# Antibody Fv variants against a CopG family transcriptional regulator

The target is a CopG family transcriptional regulator: MGSSPLSIRFDDAVLERLRRRASARDATASGWAQRLVDEGLRQQEFVGIVFRDGPSGRRAGLMGGPDVWEVVSAVRGSDQRGDAAIVAAARDLDLSVARVQTAVAYYGAHAEEIDAEIVENEIAADEALRAWRAQQQLLS

The starting Fv, numbered sequentially along each chain: VH: QVQLVQSGAEVKKPGASVKVSCKAFGYTSNSPFMHWVRQAPGQGLEWVGWIFLTKDKARYAQKFQGRVTMTRDTSISTAYMELSRLRSDDTAVYYCARYRRGFFYGFASWGQGTMVTVSS VL: DIQMTQSPSSVSASVGDRVTIACQASQYISFNLNWYQQRPGKAPQLLIYAADRLESGVPSRFSGSGSGTDFTLTINSLQPEDFATYYCQQNHSMPLTFGGGTKLEIK

Predicted complex (target, then binder):
Amino acid sequence: MGSSPLSIRFDDAVLERLRRRASARDATASGWAQRLVDEGLRQQEFVGIVFRDGPSGRRAGLMGGPDVWEVVSAVRGSDQRGDAAIVAAARDLDLSVARVQTAVAYYGAHAEEIDAEIVENEIAADEALRAWRAQQQLLS
Amino acid sequence: QVQLVQSGAEVKKPGASVKVSCKAFGYTSNSPFMHWVRQAPGQGLEWVGWIFLTKDKARYAQKFQGRVTMTRDTSISTAYMELSRLRSDDTAVYYCARYRRGFFYGFASWGQGTMVTVSS
Amino acid sequence: DIQMTQSPSSVSASVGDRVTIACQASQYISFNLNWYQQRPGKAPQLLIYAADRLESGVPSRFSGSGSGTDFTLTINSLQPEDFATYYCQQNHSMPLTFGGGTKLEIK
């Protein structure tokens, strides 16, 4: 998909901060600026969603709560459907129903992102278990 | 709708390698994975593995670990599956497949399949 | 790994019959089960996702039900084009696994 350019004049201090933070992430200033604008727009659309860095990269999460992928995983694994699954996930995660609904709404718009995170977590957990078992086998 | 077109049939000797391609046409914002599924003649479907279309990361079914490599070239919207040290029981049709969207959907898009025949 | 067991492995039926195909998972998979139809020489086609949701363009004579470990595909009033092989598949956890298939033949 093609894109149209947009020219932006930054104050010098803001531009220096942008460049420094982009460099720390091994990213271009324009690439990091584009990401920050997109995240900001998403935060306006999905109130209560924040973006934060973690060991597995930058992810959407509930402010003061779990990542969106964790909430979606709970809903996906529920023995309930529809609103009942949302209520069950809220209880299990100690969240209000409204916050679970926000995570589910975010998933509806960004399913590719969240699906990838769910699978990445499953892979990481399996790899960690395999490594632990190999350690136990060696030490037995 | 995503349309998946695969490379043509291959005949190989035991011990050789095969690389199958899968090119995507149309809208590509479905699931972030390209999956590979195979089917031996007269047999059922078997999942081989998947690759991220946006990252250089793949995961394989345990039975293929060490013999399969999945790659992609995003500039031409193409994914590849390479299977090495071929055996006669690797004779199968190999499909690429994608979910439509989200974890609530199954494989809505399939390639036409690539027959790989391994014979001495 | 989650094993998927289909039964029967084959069934003979006539046009107009009602056919039920069973699929059982070795572990809990919630509603995360899909059904595919495969005609000879063709790629599989998605019929049902999330246990009971019809894929777009699939005739209403097809229906799915079940949750947890026990699932069924039902075909009401069989048509000539329904004679094919049917597969269930779980997408609850990796690796993704398929049932062994059920071949539906004309009697």

Every structure and binding effect described here is computed rather than measured.

1. The first round makes heavy-chain F103→P in CDR-H3. The starting Fv has no reliable placement on the target, so the phenylalanine's contacts are unknown. Against the start, the substitution is predicted to leave a poorer binder. The variant cannot be placed either, so no contact explains the loss.

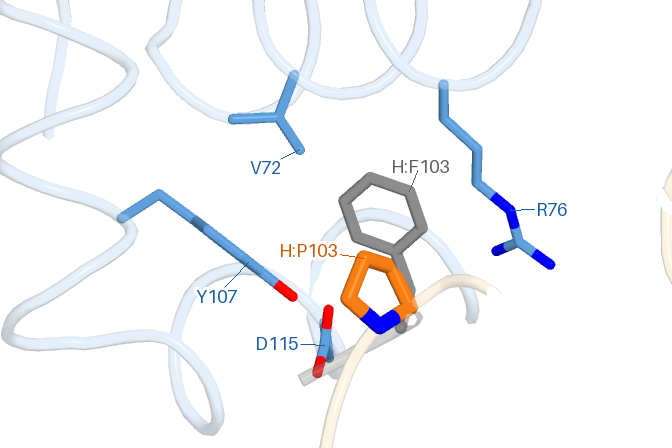
Heavy-chain F103→P, with the old side chain gray, the new one orange, and target V72, R76, Y107 and D115 blue. The close-ups each come from a single predicted structure, whose polar contacts are dashed; the discussion ignores those that don't recur across predictions.

2. Light-chain S30→D and N91→M alter CDR-L1 and CDR-L3, again with no known contacts. With this pair, the Fv is predicted to bind less tightly. Its position stays uncertain, and the start remains the running best.

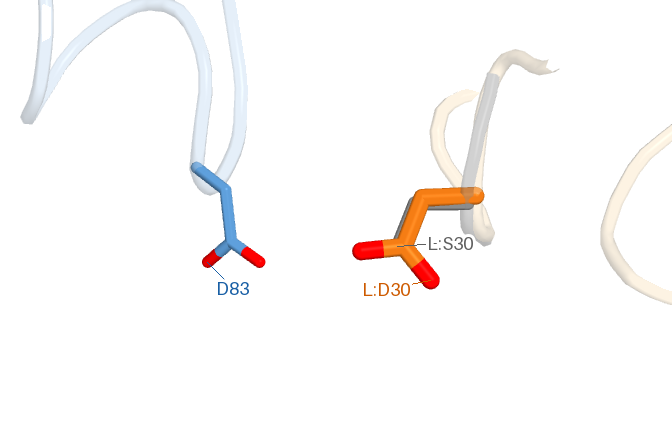
Light-chain S30→D and target D83, with the old binder laid onto the new pose.

3. Heavy-chain R101→F comes with light-chain S30→I and S93→R, all at positions without assigned partners. The variant is expected to show weaker binding than the running best. There is still no trustworthy complex from which to read a cause.

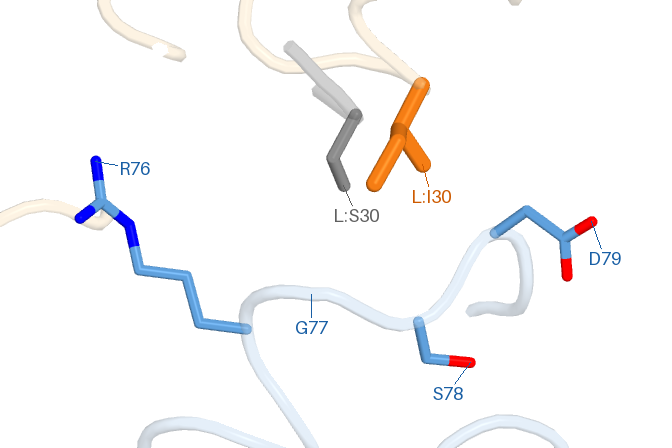
Light-chain S30→I with target R76, G77, S78 and D79.

4. Heavy-chain F103→L joins light-chain S93→R and M94→H on the same unplaced start. The set is predicted to make a better binder and becomes the running best. The Fv now docks convincingly. Heavy-chain L103 lies against target R76, D115, I118 and V119, its backbone hydrogen-bonding to R76. Light-chain R93 forms a salt bridge with target D126, while light-chain H94 rests on target V119 and E122 and hydrogen-bonds to the latter. This mix plausibly suits a helix that is both acidic and hydrophobic, though no single substitution can take the credit.

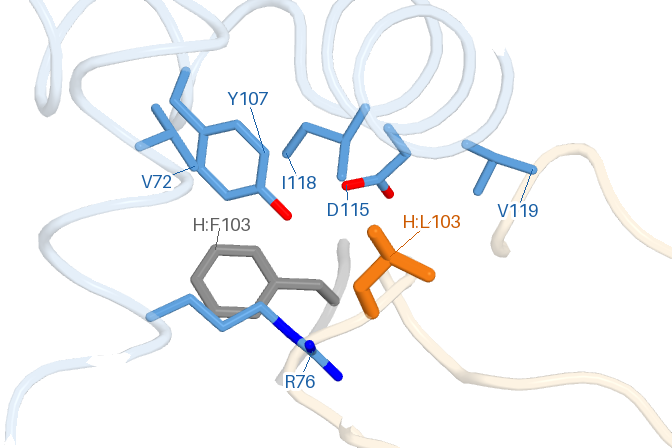
Heavy-chain F103→L with target R76, D115, I118 and V119.

5. Heavy-chain F104→W enlarges a ring lying on target V72, R76 and Y107, and light-chain F31→Y modifies one on target D79 and R81. In the prediction, the Fv binds about as tightly, and neither is kept. The tryptophan adds target V75 and a hydrogen bond to Y107, while the tyrosine loses target D79, so the effects may cancel.

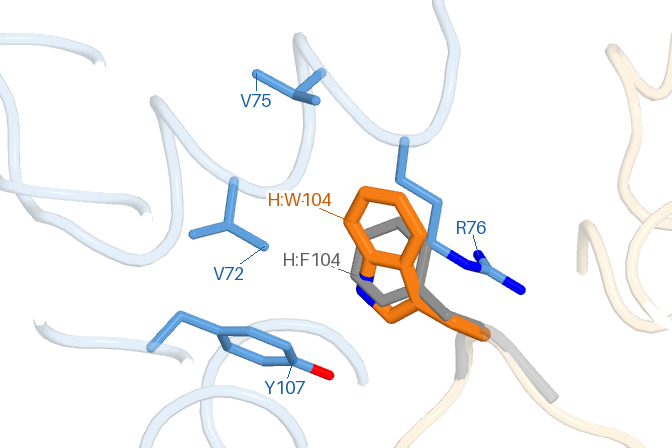
Heavy-chain F104→W with target V72, V75, R76 and Y107.

6. Light-chain S30→N replaces a serine that touches target G77 and hydrogen-bonds to the backbone of target R76 and S78. The variant is expected to bind far more weakly than the running best. It no longer docks reliably, which suggests that the longer amide fits poorly this close to the target backbone.

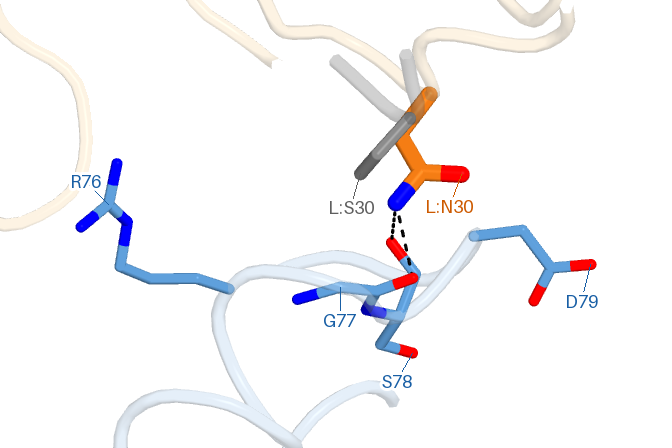
Light-chain S30→N with target R76, G77, S78 and D79.

7. Heavy-chain G102→H replaces a glycine grazing target D115, and light-chain N32→W an asparagine hydrogen-bonded to the backbone of target R76. Together they are predicted to leave a much poorer binder. No dependable placement survives, perhaps because one or both rings crowd the interface.

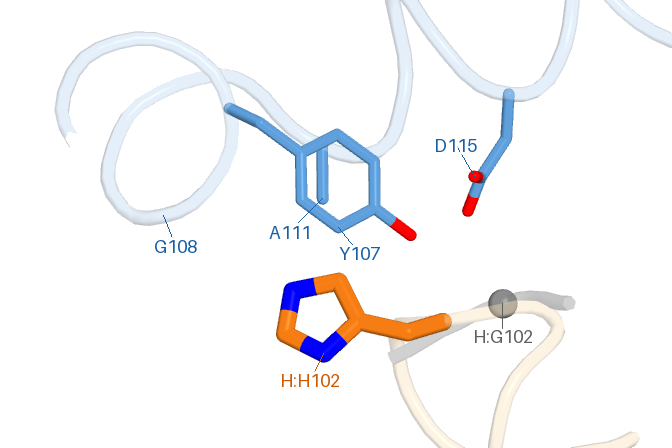
Heavy-chain G102→H with target Y107, G108, A111 and D115.

8. Heavy-chain F52→L trims a CDR-H2 residue lying on target A116, V119 and E120, while light-chain P95→R changes one with no lasting contact. With both, the Fv is predicted to bind far more tightly, and they are carried forward. The leucine only brushes target A116 and E120, and the arginine finds no steady partner. Nearby, however, light-chain R93 gains a salt bridge to target E122 and light-chain H94 reaches target I123. The benefit may be indirect, through better seating or added positive charge near an acidic helix.

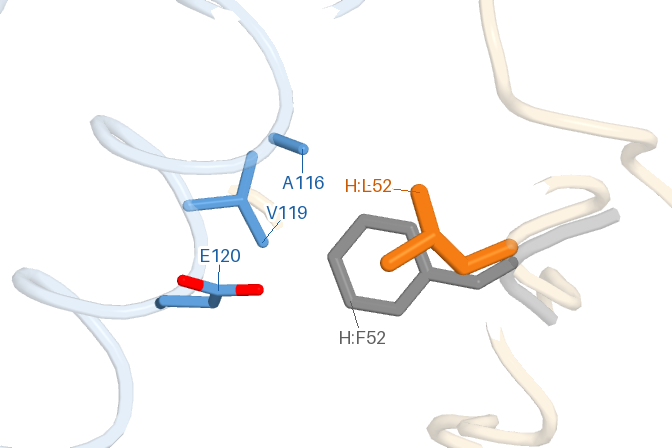
Heavy-chain F52→L with target A116, V119 and E120.

9. Light-chain H94→M removes a histidine spanning target V119, E122 and I123. This variant is expected to show weaker binding than the running best. Methionine keeps the backbone hydrogen bond to target E122 but loses I123, and a new salt bridge from heavy-chain R59 to target D126 does not compensate. This round isolates the histidine, whose ring probably covers the helix better.

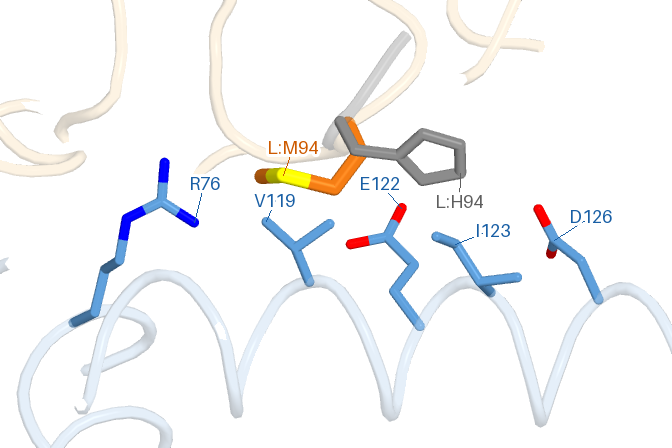
Light-chain H94→M with target V119, E122, I123 and D126.

10. Heavy-chain F33→V shortens a residue on target V119, and heavy-chain R59→V one that touches target I123 and pairs with E127. The two are predicted to leave a poorer binder. Heavy-chain V33 falls out of steady contact, while V59 keeps target I123 without the salt bridge. Lost reach at either position could be responsible.

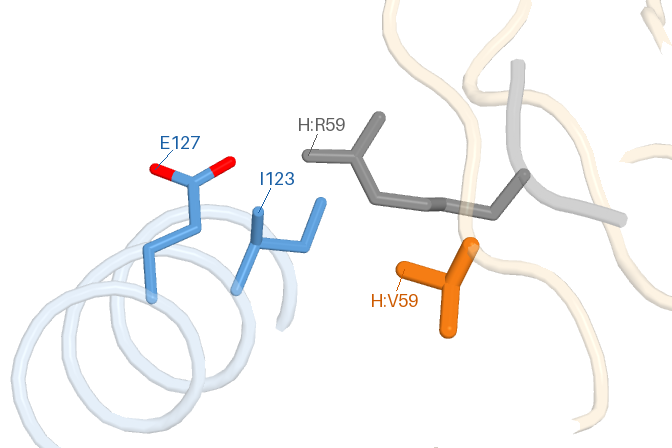
Heavy-chain R59→V with target I123 and E127.

11. Heavy-chain K57→L changes a CDR-H2 lysine with no persistent target contact. With it, the modelled Fv binds more tightly and becomes the running best. The leucine just reaches target E120 and I123, while light-chain R93 loses its salt bridge to target E122. A little hydrophobic cover at the rim may help, but such faint contacts are a thin explanation.

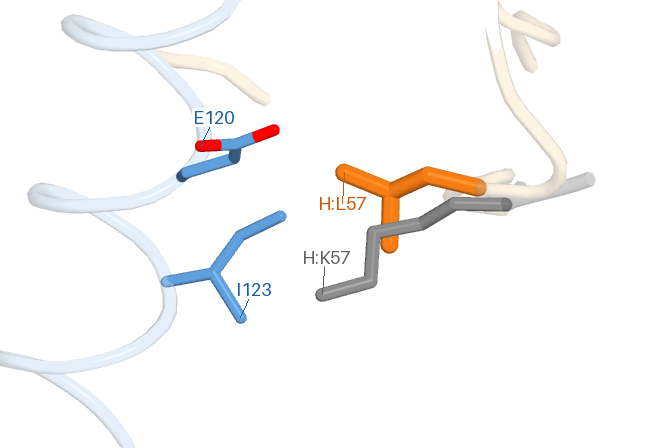
Heavy-chain K57→L with target E120 and I123.

12. This round combines heavy-chain F104→W, at target V72, R76 and Y107, with light-chain N32→Y, at target R76, and light-chain H94→Y, at target V119, E122, I123 and D126. Weaker binding than the running best is expected. The tryptophan retains only target R76, light-chain Y32 preserves the old contacts, and light-chain Y94 loses target V119. Light-chain Y28 also loses its hydrogen bonds to the backbone of target G77, S78 and D79, so the combined bulk may shift the Fv.

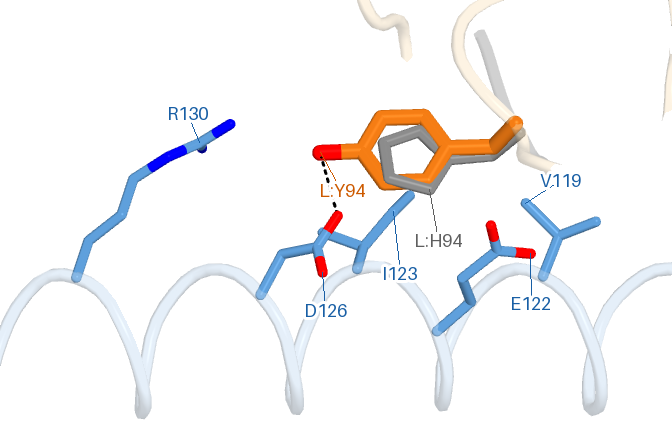
Light-chain H94→Y with target V119, E122, I123, D126 and R130.

13. Heavy-chain S29→Y and F33→I alter residues that respectively graze target E112 and rest on V119, and light-chain H92→R alters one whose backbone hydrogen-bonds to target R76. The set is predicted to leave a far poorer binder. The new arginine keeps that bond but brings positive charge beside target R76, which loses its bond to heavy-chain L103. The isoleucine scarcely reaches target V119, and the tyrosine adds no contact. Repulsion and looser packing are both plausible causes.

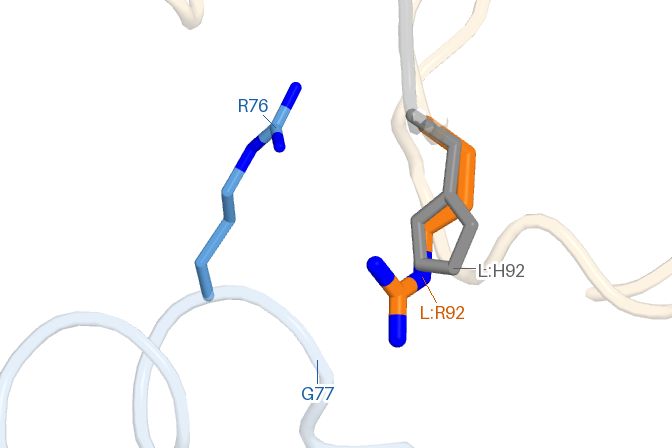
Light-chain H92→R with target R76 and G77.

14. Heavy-chain F104→L removes the ring on target V72, R76 and Y107, and light-chain N91→D changes another residue whose backbone bonds to target R76. With these, the Fv is computed to bind less tightly. The aspartate gains a salt bridge to target R76, but the leucine keeps only target Y107, and heavy-chain L103 no longer packs against R76. The ion pair apparently does not repay the lost packing.

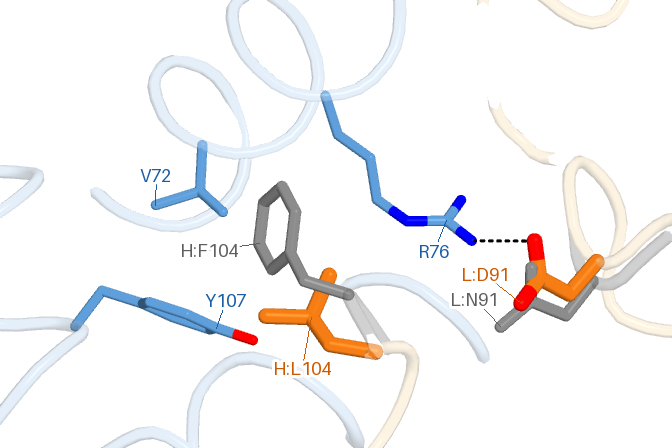
Heavy-chain F104→L and light-chain N91→D with target V72, R76 and Y107.

15. Heavy-chain N30→T changes a residue bonded backbone to backbone with target E112, heavy-chain D56→G one without steady contact, and light-chain H94→F the histidine on the acidic helix. The variant is expected to bind more weakly than the running best. The threonine merely skims target E112. The phenylalanine loses target V119 and cannot hydrogen-bond to D126, whose salt bridge passes from light-chain R93 to R95. Any of these losses may contribute.

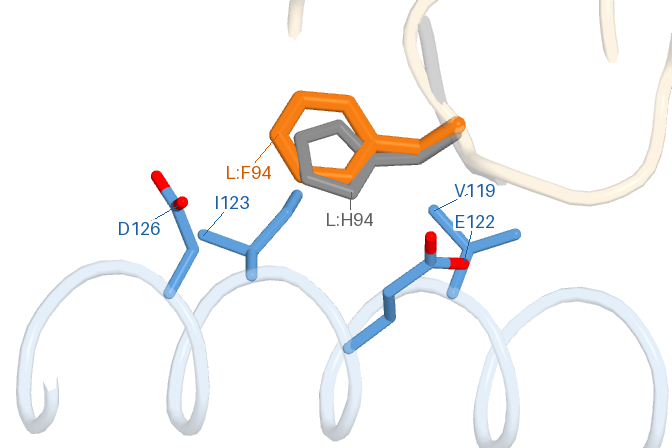
Light-chain H94→F with target V119, E122, I123 and D126.

16. Heavy-chain S31→Y, near target E112, accompanies heavy-chain R59→L, at target I123 and E127, and light-chain H94→L, at target V119, E122, I123 and D126. The prediction is a much poorer binder. The tyrosine picks up target D115, but heavy-chain L59 disengages and light-chain L94 loses target I123 and D126. Releasing this end of the helix from both chains is the likely cost.

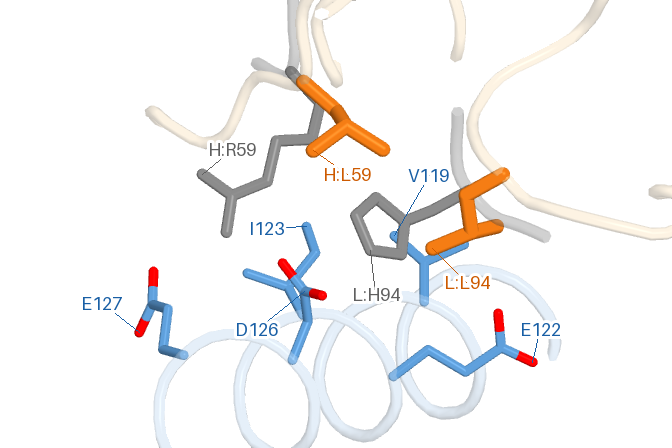
Light-chain H94→L and heavy-chain R59→L with target V119, E122, I123, D126 and E127.

17. Heavy-chain L57→N replaces the leucine brushing target E120 and I123, and light-chain S30→N the serine at target R76, G77 and S78. With both, the Fv is predicted to bind far less tightly. Heavy-chain N57 makes no steady contact. Light-chain N30 hydrogen-bonds to the backbone of all three of the serine's partners, but light-chain Y28 loses its own bonds to that stretch. As in round 6, asparagine seems to disturb a close fit.

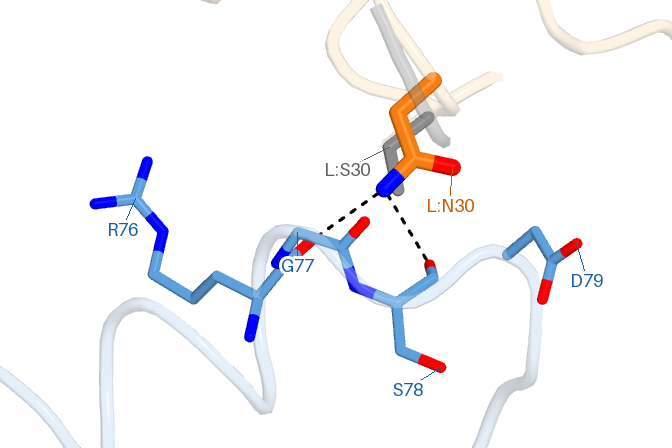
Light-chain S30→N with target R76, G77, S78 and D79.

The best design overall comes from round 11 and is predicted to bind far better than the start. It carries heavy-chain F52→L, K57→L and F103→L with light-chain S93→R, M94→H and P95→R: VH: QVQLVQSGAEVKKPGASVKVSCKAFGYTSNSPFMHWVRQAPGQGLEWVGWILLTKDLARYAQKFQGRVTMTRDTSISTAYMELSRLRSDDTAVYYCARYRRGLFYGFASWGQGTMVTVSS VL: DIQMTQSPSSVSASVGDRVTIACQASQYISFNLNWYQQRPGKAPQLLIYAADRLESGVPSRFSGSGSGTDFTLTINSLQPEDFATYYCQQNHRHRLTFGGGTKLEIK

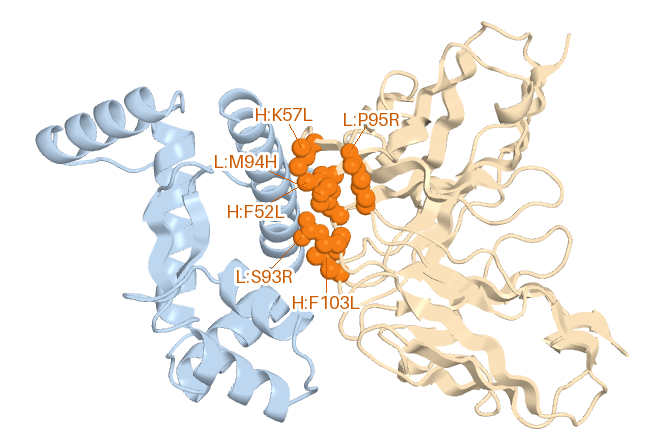
The final complex, with the target pale blue, the binder pale orange and side chains that differ from the start as orange spheres.

Around target R76, the predictions favor close packing and backbone hydrogen bonds. Heavy-chain L103 and F104 supply an aliphatic and an aromatic side chain, while the backbones of light-chain N91 and H92 bond to the arginine. Light-chain Y28, S30 and N32 hold the target backbone from R76 to D79 with polar groups, and the small serine is preferred at position 30.

Along the target helix from E112 to E127, they favor hydrophobic cover edged with positive charge. Heavy-chain F33 and W50 cover target V119, with a leucine preferred to lysine at the rim in heavy-chain position 57. Heavy-chain K55 and R59 pair with target E120 and E127, and light-chain R93 with target D126. Light-chain position 94 does best with histidine, the only residue tried there that reaches both target V119 and I123.

The predictions argue against added bulk at light-chain 30 and 32 or heavy-chain 102, positive charge at light-chain 92, and shorter side chains at heavy-chain 33, 59 and 104. Apart from light-chain 30, these cautions rest on substitutions made in combination.